Substitutions in a minibinder against CheD

The target is the probable chemoreceptor glutamine deamidase CheD from Bacillota.

Target sequence: MTESIRVGMSEIAVSRAPDVLVAIGLGSCVGVCFYDPLLKCGGMAHVMLPDSTQILGAGAEITKPGKFADTALPELLKKMTALGALPSRLEVKIAGGAQMFNFNGENDRMQIGPRNVEAIEQLLATMDLKLAGKNTGGNCGRSVRFDLATGMLTVKMINSPDIII

Starting minibinder: QKMTLEEFERLYRFEMYAQMEKDAALAKKKFPDNPNIKKLEKLFKKFQKVMKKGNFDKLEKIFEKFADEIERIMR

All structures and effects on binding described here are computed predictions, not measurements.

Mutant 1 is K2T+Q19Y+E60K. In the starting binder, loop residue K2 touches target Q54, and E60 on helix 3 touches target M9. Q19, on helix 1, meets target M100 and hydrogen-bonds to the backbone of G25 and G27. Predicted engagement of the target intensifies, and this mutant becomes the incumbent. Y19 lies across target G25, L26, G27, M100 and G141, T2 adds a backbone hydrogen bond to target R109, and K60 still touches M9. A flat ring plausibly suits these glycine-rich loops, but no substitution can take sole credit.

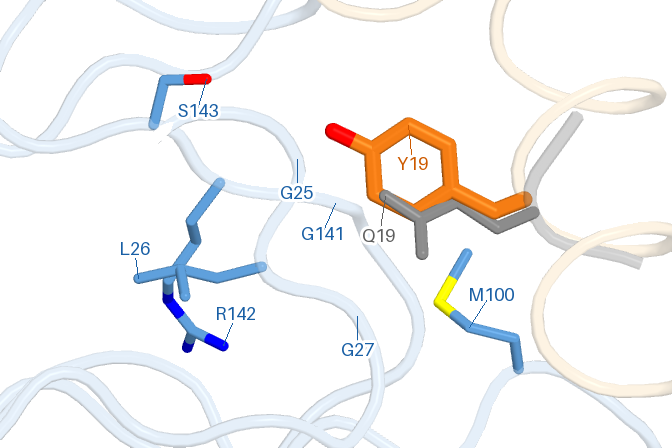
Q19Y beside target G25, L26, G27, M100 and G141, with the old side chain gray, the new one orange and target residues blue. Dashes in these pictures mark polar contacts in a single prediction; only those that persist from model to model count as bonds in the text.

Mutant 2 is Y12L+E15Q+D23G, all on helix 1. Y12 contacts target C29, M48, L49 and I112 and hydrogen-bonds to the M48 backbone. E15 hydrogen-bonds to target Q99 and the backbone of M100 and F101, while D23 grazes target I158. With these substitutions, recognition is expected to continue about unaltered, and the incumbent stays. L12 touches only target L49, and binder M16 reaches target M9. Q15 loses the Q99 bond but keeps both backbone bonds. Gains and losses may cancel.

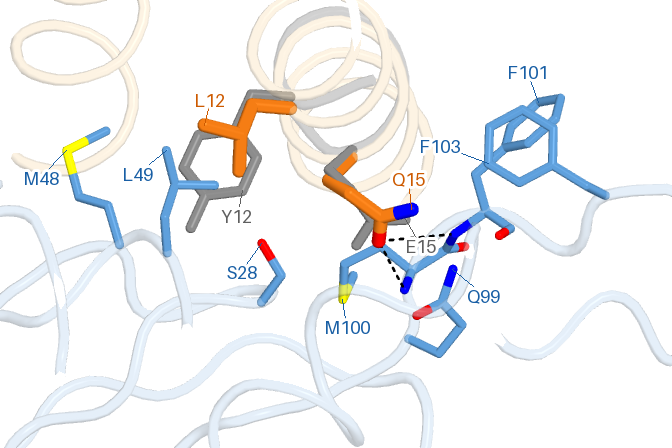
E15Q and Y12L with target M48, L49, Q99, M100 and F101.

Mutant 3 is E71D, which shortens a helix 3 side chain resting on target I24. The prediction is a probable wash. D71 keeps that contact and adds a salt bridge to target R145, which may barely repay the cost of removing water from the two charges.

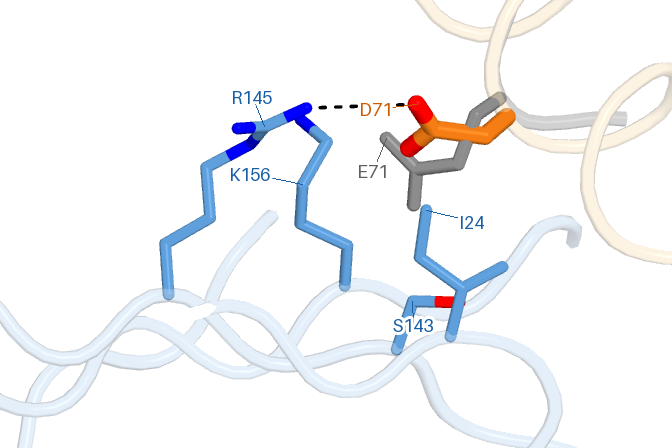
E71D with target I24, S143, R145 and K156.

Mutant 4 is L11I+Y12M+E15Y. Binder L11 sits against target F103, M110 and I112, Y12 against target M48 and its neighbors, and E15 against the target's Q99–F101 loop. Modelled engagement wanes. I11 and M12 only brush the target. Y15 reaches target F103 and I112 and bonds to Q99 and the M110 backbone, but no longer to the M100 and F101 backbone. Those lost bonds or the looser packing could be responsible.

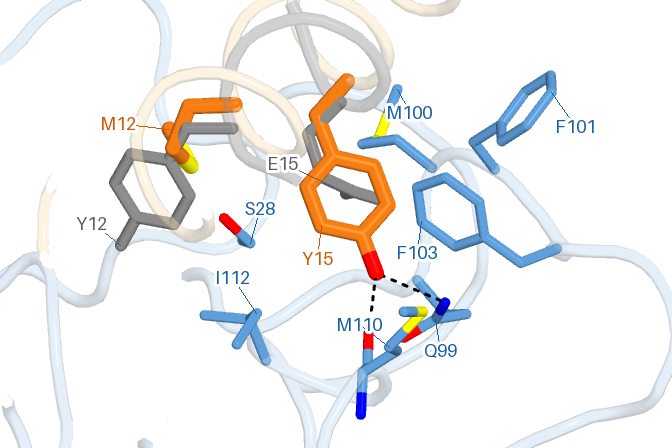
E15Y and Y12M with target S28, Q99, M100, F101, M110 and I112.

Mutant 5 is E71Q, which removes the charge beside target I24. Should it be made, recognition is predicted to remain much the same. Q71 keeps I24 and hydrogen-bonds to target S143, while binder F8 trades target I55, I112 and R115 for M48. The negative charge at position 71 appears dispensable.

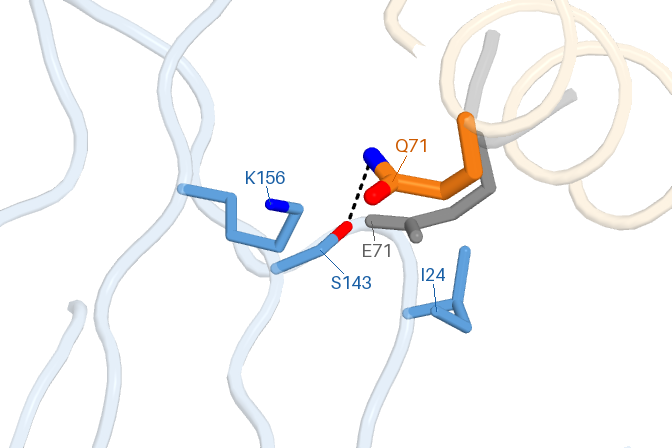
E71Q with target I24, S143 and K156.

Mutant 6 is L11Y+F31A+E64K. L11 contacts target F103, M110 and I112, loop residue F31 contacts target I158, and E64 skims target R6, G8 and M9. The computed result is probably neutral. Y11 retains its partners, adds target F101 and hydrogen-bonds to target S28. A31 has no stable contact, and K64 brings a positive charge near target R6, so these changes may offset one another.

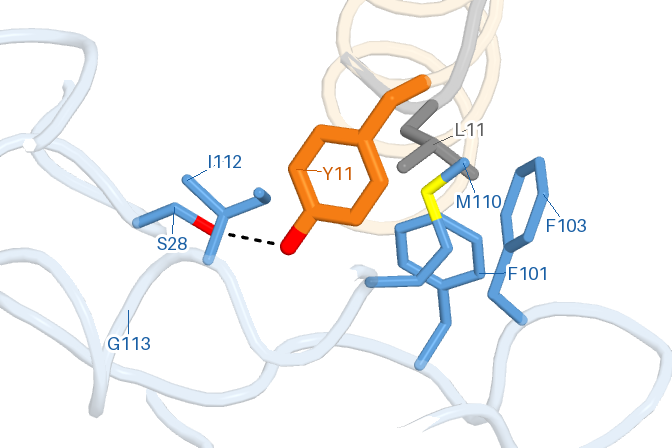
L11Y with target S28, F101, F103, M110 and I112.

Mutant 7 is L5M+K30L+E71K. L5 touches target I55, K30 hydrogen-bonds to the backbone of target I158, and E71 touches target I24. Predicted engagement weakens. M5 spreads over target L49, I55, G57 and A58, but L30 loses the hydrogen bond and K71 moves to target S4 and V22. Either of these last changes might outweigh the broader contact, though neither is tested alone.

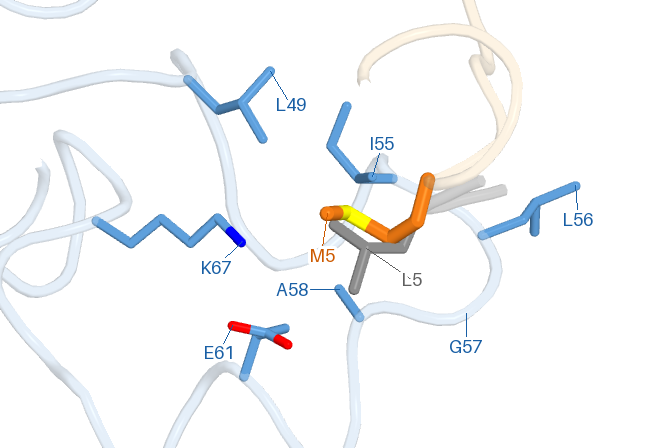
L5M with target L49, I55, L56, G57 and A58.

Mutant 8 is E7D, at a helix 1 position that only grazes target R109. Recognition is expected to continue essentially unaltered. D7 makes no lasting contact, suggesting that the longer side chain contributes little.

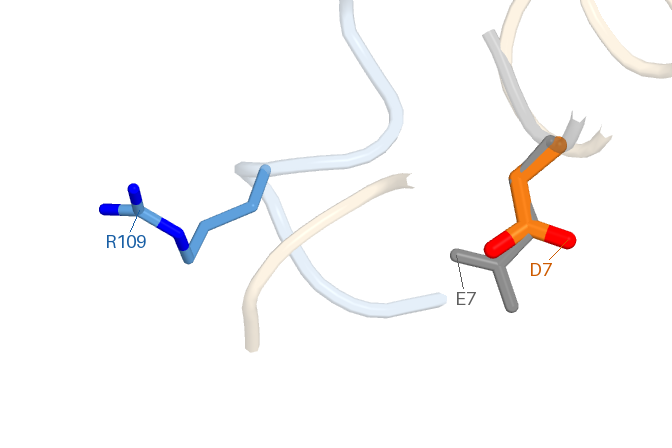
E7D with target R109.

Mutant 9 is E15R+Y19L+E64M. E15 bonds to the target's Q99–F101 loop, Y19 covers target G25–G27, and E64 lies loosely by target M9. The prediction is a probable impairment, and a large one. R15 leaves the loop for target I112 and the M110 backbone, L19 keeps only target M100 and G141, and M64 meets target M9 and I24. Arginine cannot accept hydrogen bonds from backbone amides and leucine lacks a flat ring, so neighboring anchors are probably lost together.

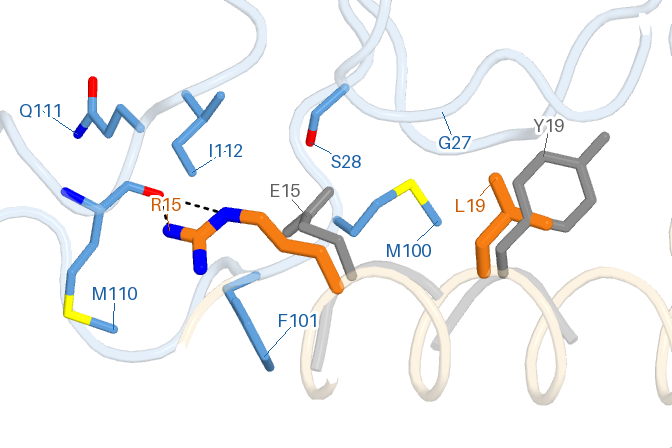
E15R and Y19L with target G27, M100, F101, M110 and I112.

Mutant 10 is F8I, replacing a helix 1 ring that lies among target L49, I55, I112 and R115. Modelled engagement persists about unchanged. I8 keeps only L49 and I55, and binder E15 loses its bonds to target Q99 and M100. The contacts do not explain why these losses are tolerated.

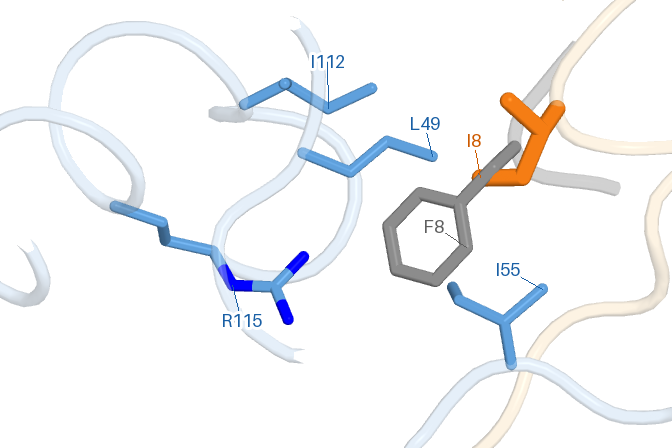
F8I with target L49, I55, I112 and R115.

Mutant 11 is F8Y+E15Q+Y19Q. F8 occupies the same patch around target L49, E15 holds the target's Q99–F101 loop, and Y19 covers target G25–G27. Should these substitutions be made, recognition is predicted to deteriorate. Y8 hydrogen-bonds to target R115, Q15 keeps only its backbone bonds, and Q19 recovers its starting contacts. Since mutant 2 tolerates E15Q, losing the ring at position 19 is a plausible, unproven cause.

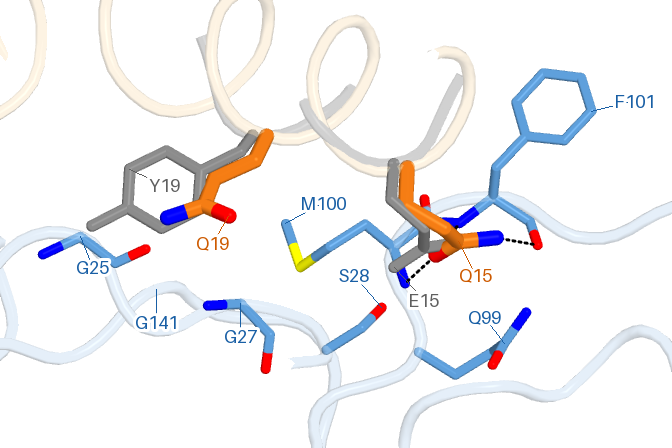
E15Q and Y19Q with target G25, G27, Q99, M100 and F101.

Mutant 12 is F31V, which shrinks the loop side chain touching target I158. The computed outcome is a probable severe impairment. The binder cannot be placed reliably on the target, so its new contacts are unknown. Mutant 6 tolerates alanine here, making the lost ring an insufficient explanation. The β-branched valine might disturb the loop, but that is conjecture.

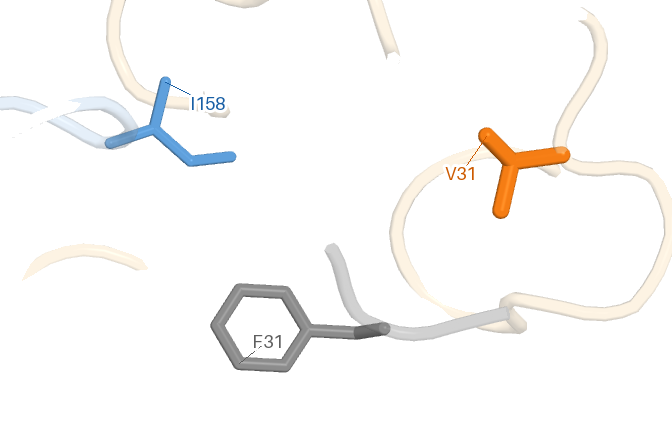
F31V, overlaid on the incumbent's pose, with target I158.

Mutant 13 is M3L+F8Y+Y19F. M3 touches target R109, F8 lies between target L49 and R115, and Y19 covers the target's glycine-rich loops. Predicted engagement holds about steady. L3 keeps R109, Y8 hydrogen-bonds to R115, and F19 reproduces the tyrosine's contacts. At position 19, the ring therefore seems to matter more than the hydroxyl.

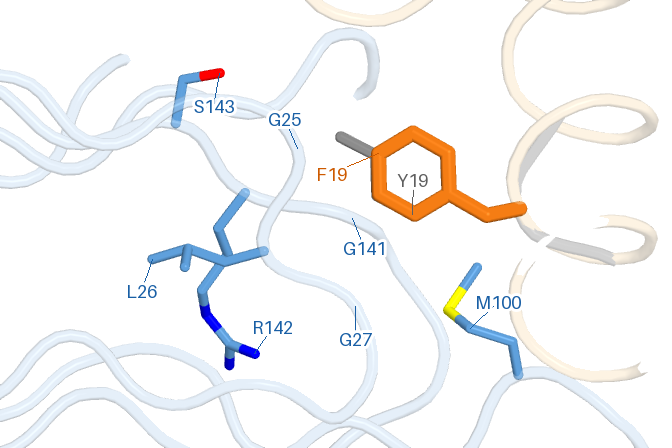
Y19F with target G25, L26, G27, M100 and G141.

Mutant 14 is Y12L alone. The tyrosine touches target C29, M48, L49 and I112 and bonds to the M48 backbone. With this substitution, recognition is expected to improve, and the mutant becomes the incumbent. L12 touches only L49, while binder M16 gains a contact with target M9 and binder F63 loses one. The contacts do not readily explain the gain, although a smaller residue may let helix 1 settle better. In mutant 2, E15Q or D23G may mask this benefit.

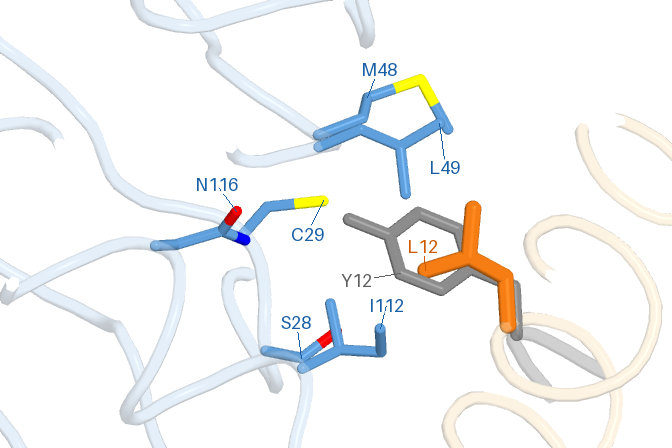
Y12L with target C29, M48, L49 and I112.

Mutant 15 is A18G, which removes a helix 1 methyl group resting on target M100 and F101. The prediction is a probable impairment. G18 hardly reaches either residue. Lost hydrophobic contact and glycine's low helix propensity are both likely contributors.

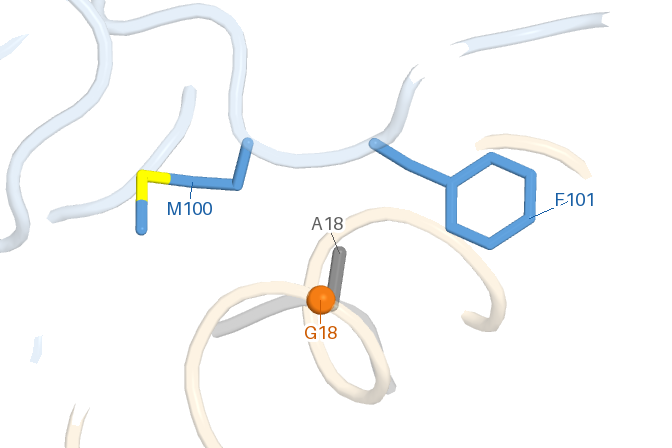
A18G with target M100 and F101.

Mutant 16 is D68E, lengthening the helix 3 acid that forms a salt bridge with target R6. Modelled engagement persists largely unchanged, and the incumbent stays. E68 keeps the bridge and also touches target I24, so either length appears to serve.

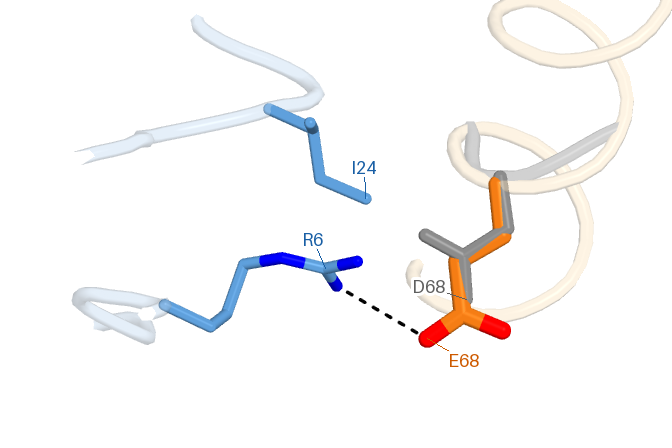
D68E with target R6 and I24.

The best design overall is mutant 14, which carries K2T+Y12L+Q19Y+E60K. It is predicted to bind better than the starting design, and its interface is modelled with confidence.

Final sequence: QTMTLEEFERLLRFEMYAYMEKDAALAKKKFPDNPNIKKLEKLFKKFQKVMKKGNFDKLKKIFEKFADEIERIMR

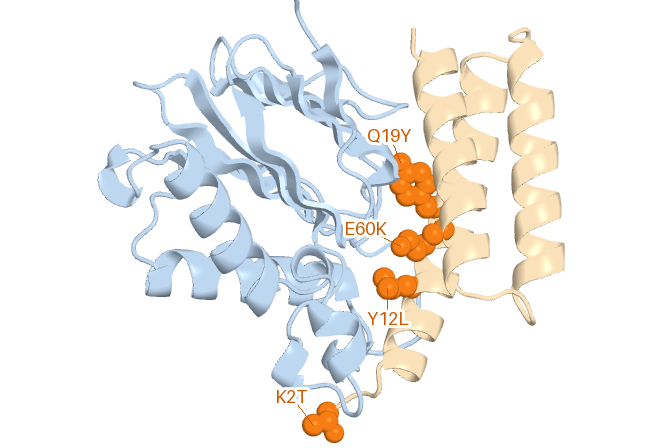
The final complex, with the target pale blue, the binder pale orange and the side chains that differ from the start as orange spheres.

The predictions favor a binder whose first helix carries much of the interface. They suggest an aromatic ring at position 19 over target G25–G27, and a hydrogen-bond acceptor such as glutamate at 15 facing the backbone of target M100 and F101. Single substitutions favor alanine over glycine at 18, leucine over tyrosine at 12, and phenylalanine over valine at 31. Hydrophobic side chains at binder positions 8 and 11 cover the surface around target L49, F103 and I112, with some latitude in shape. On helix 3, either acid at 68 pairs with target R6, and position 71 accepts glutamate, aspartate or glutamine.

The substitutions the predictions most directly discourage are A18G and F31V. Arginine or tyrosine at 15, a non-aromatic residue at 19, and L5M+K30L+E71K are also disfavored, though only on evidence from combined substitutions. Extra polar contacts at position 71 bring no clear predicted gain.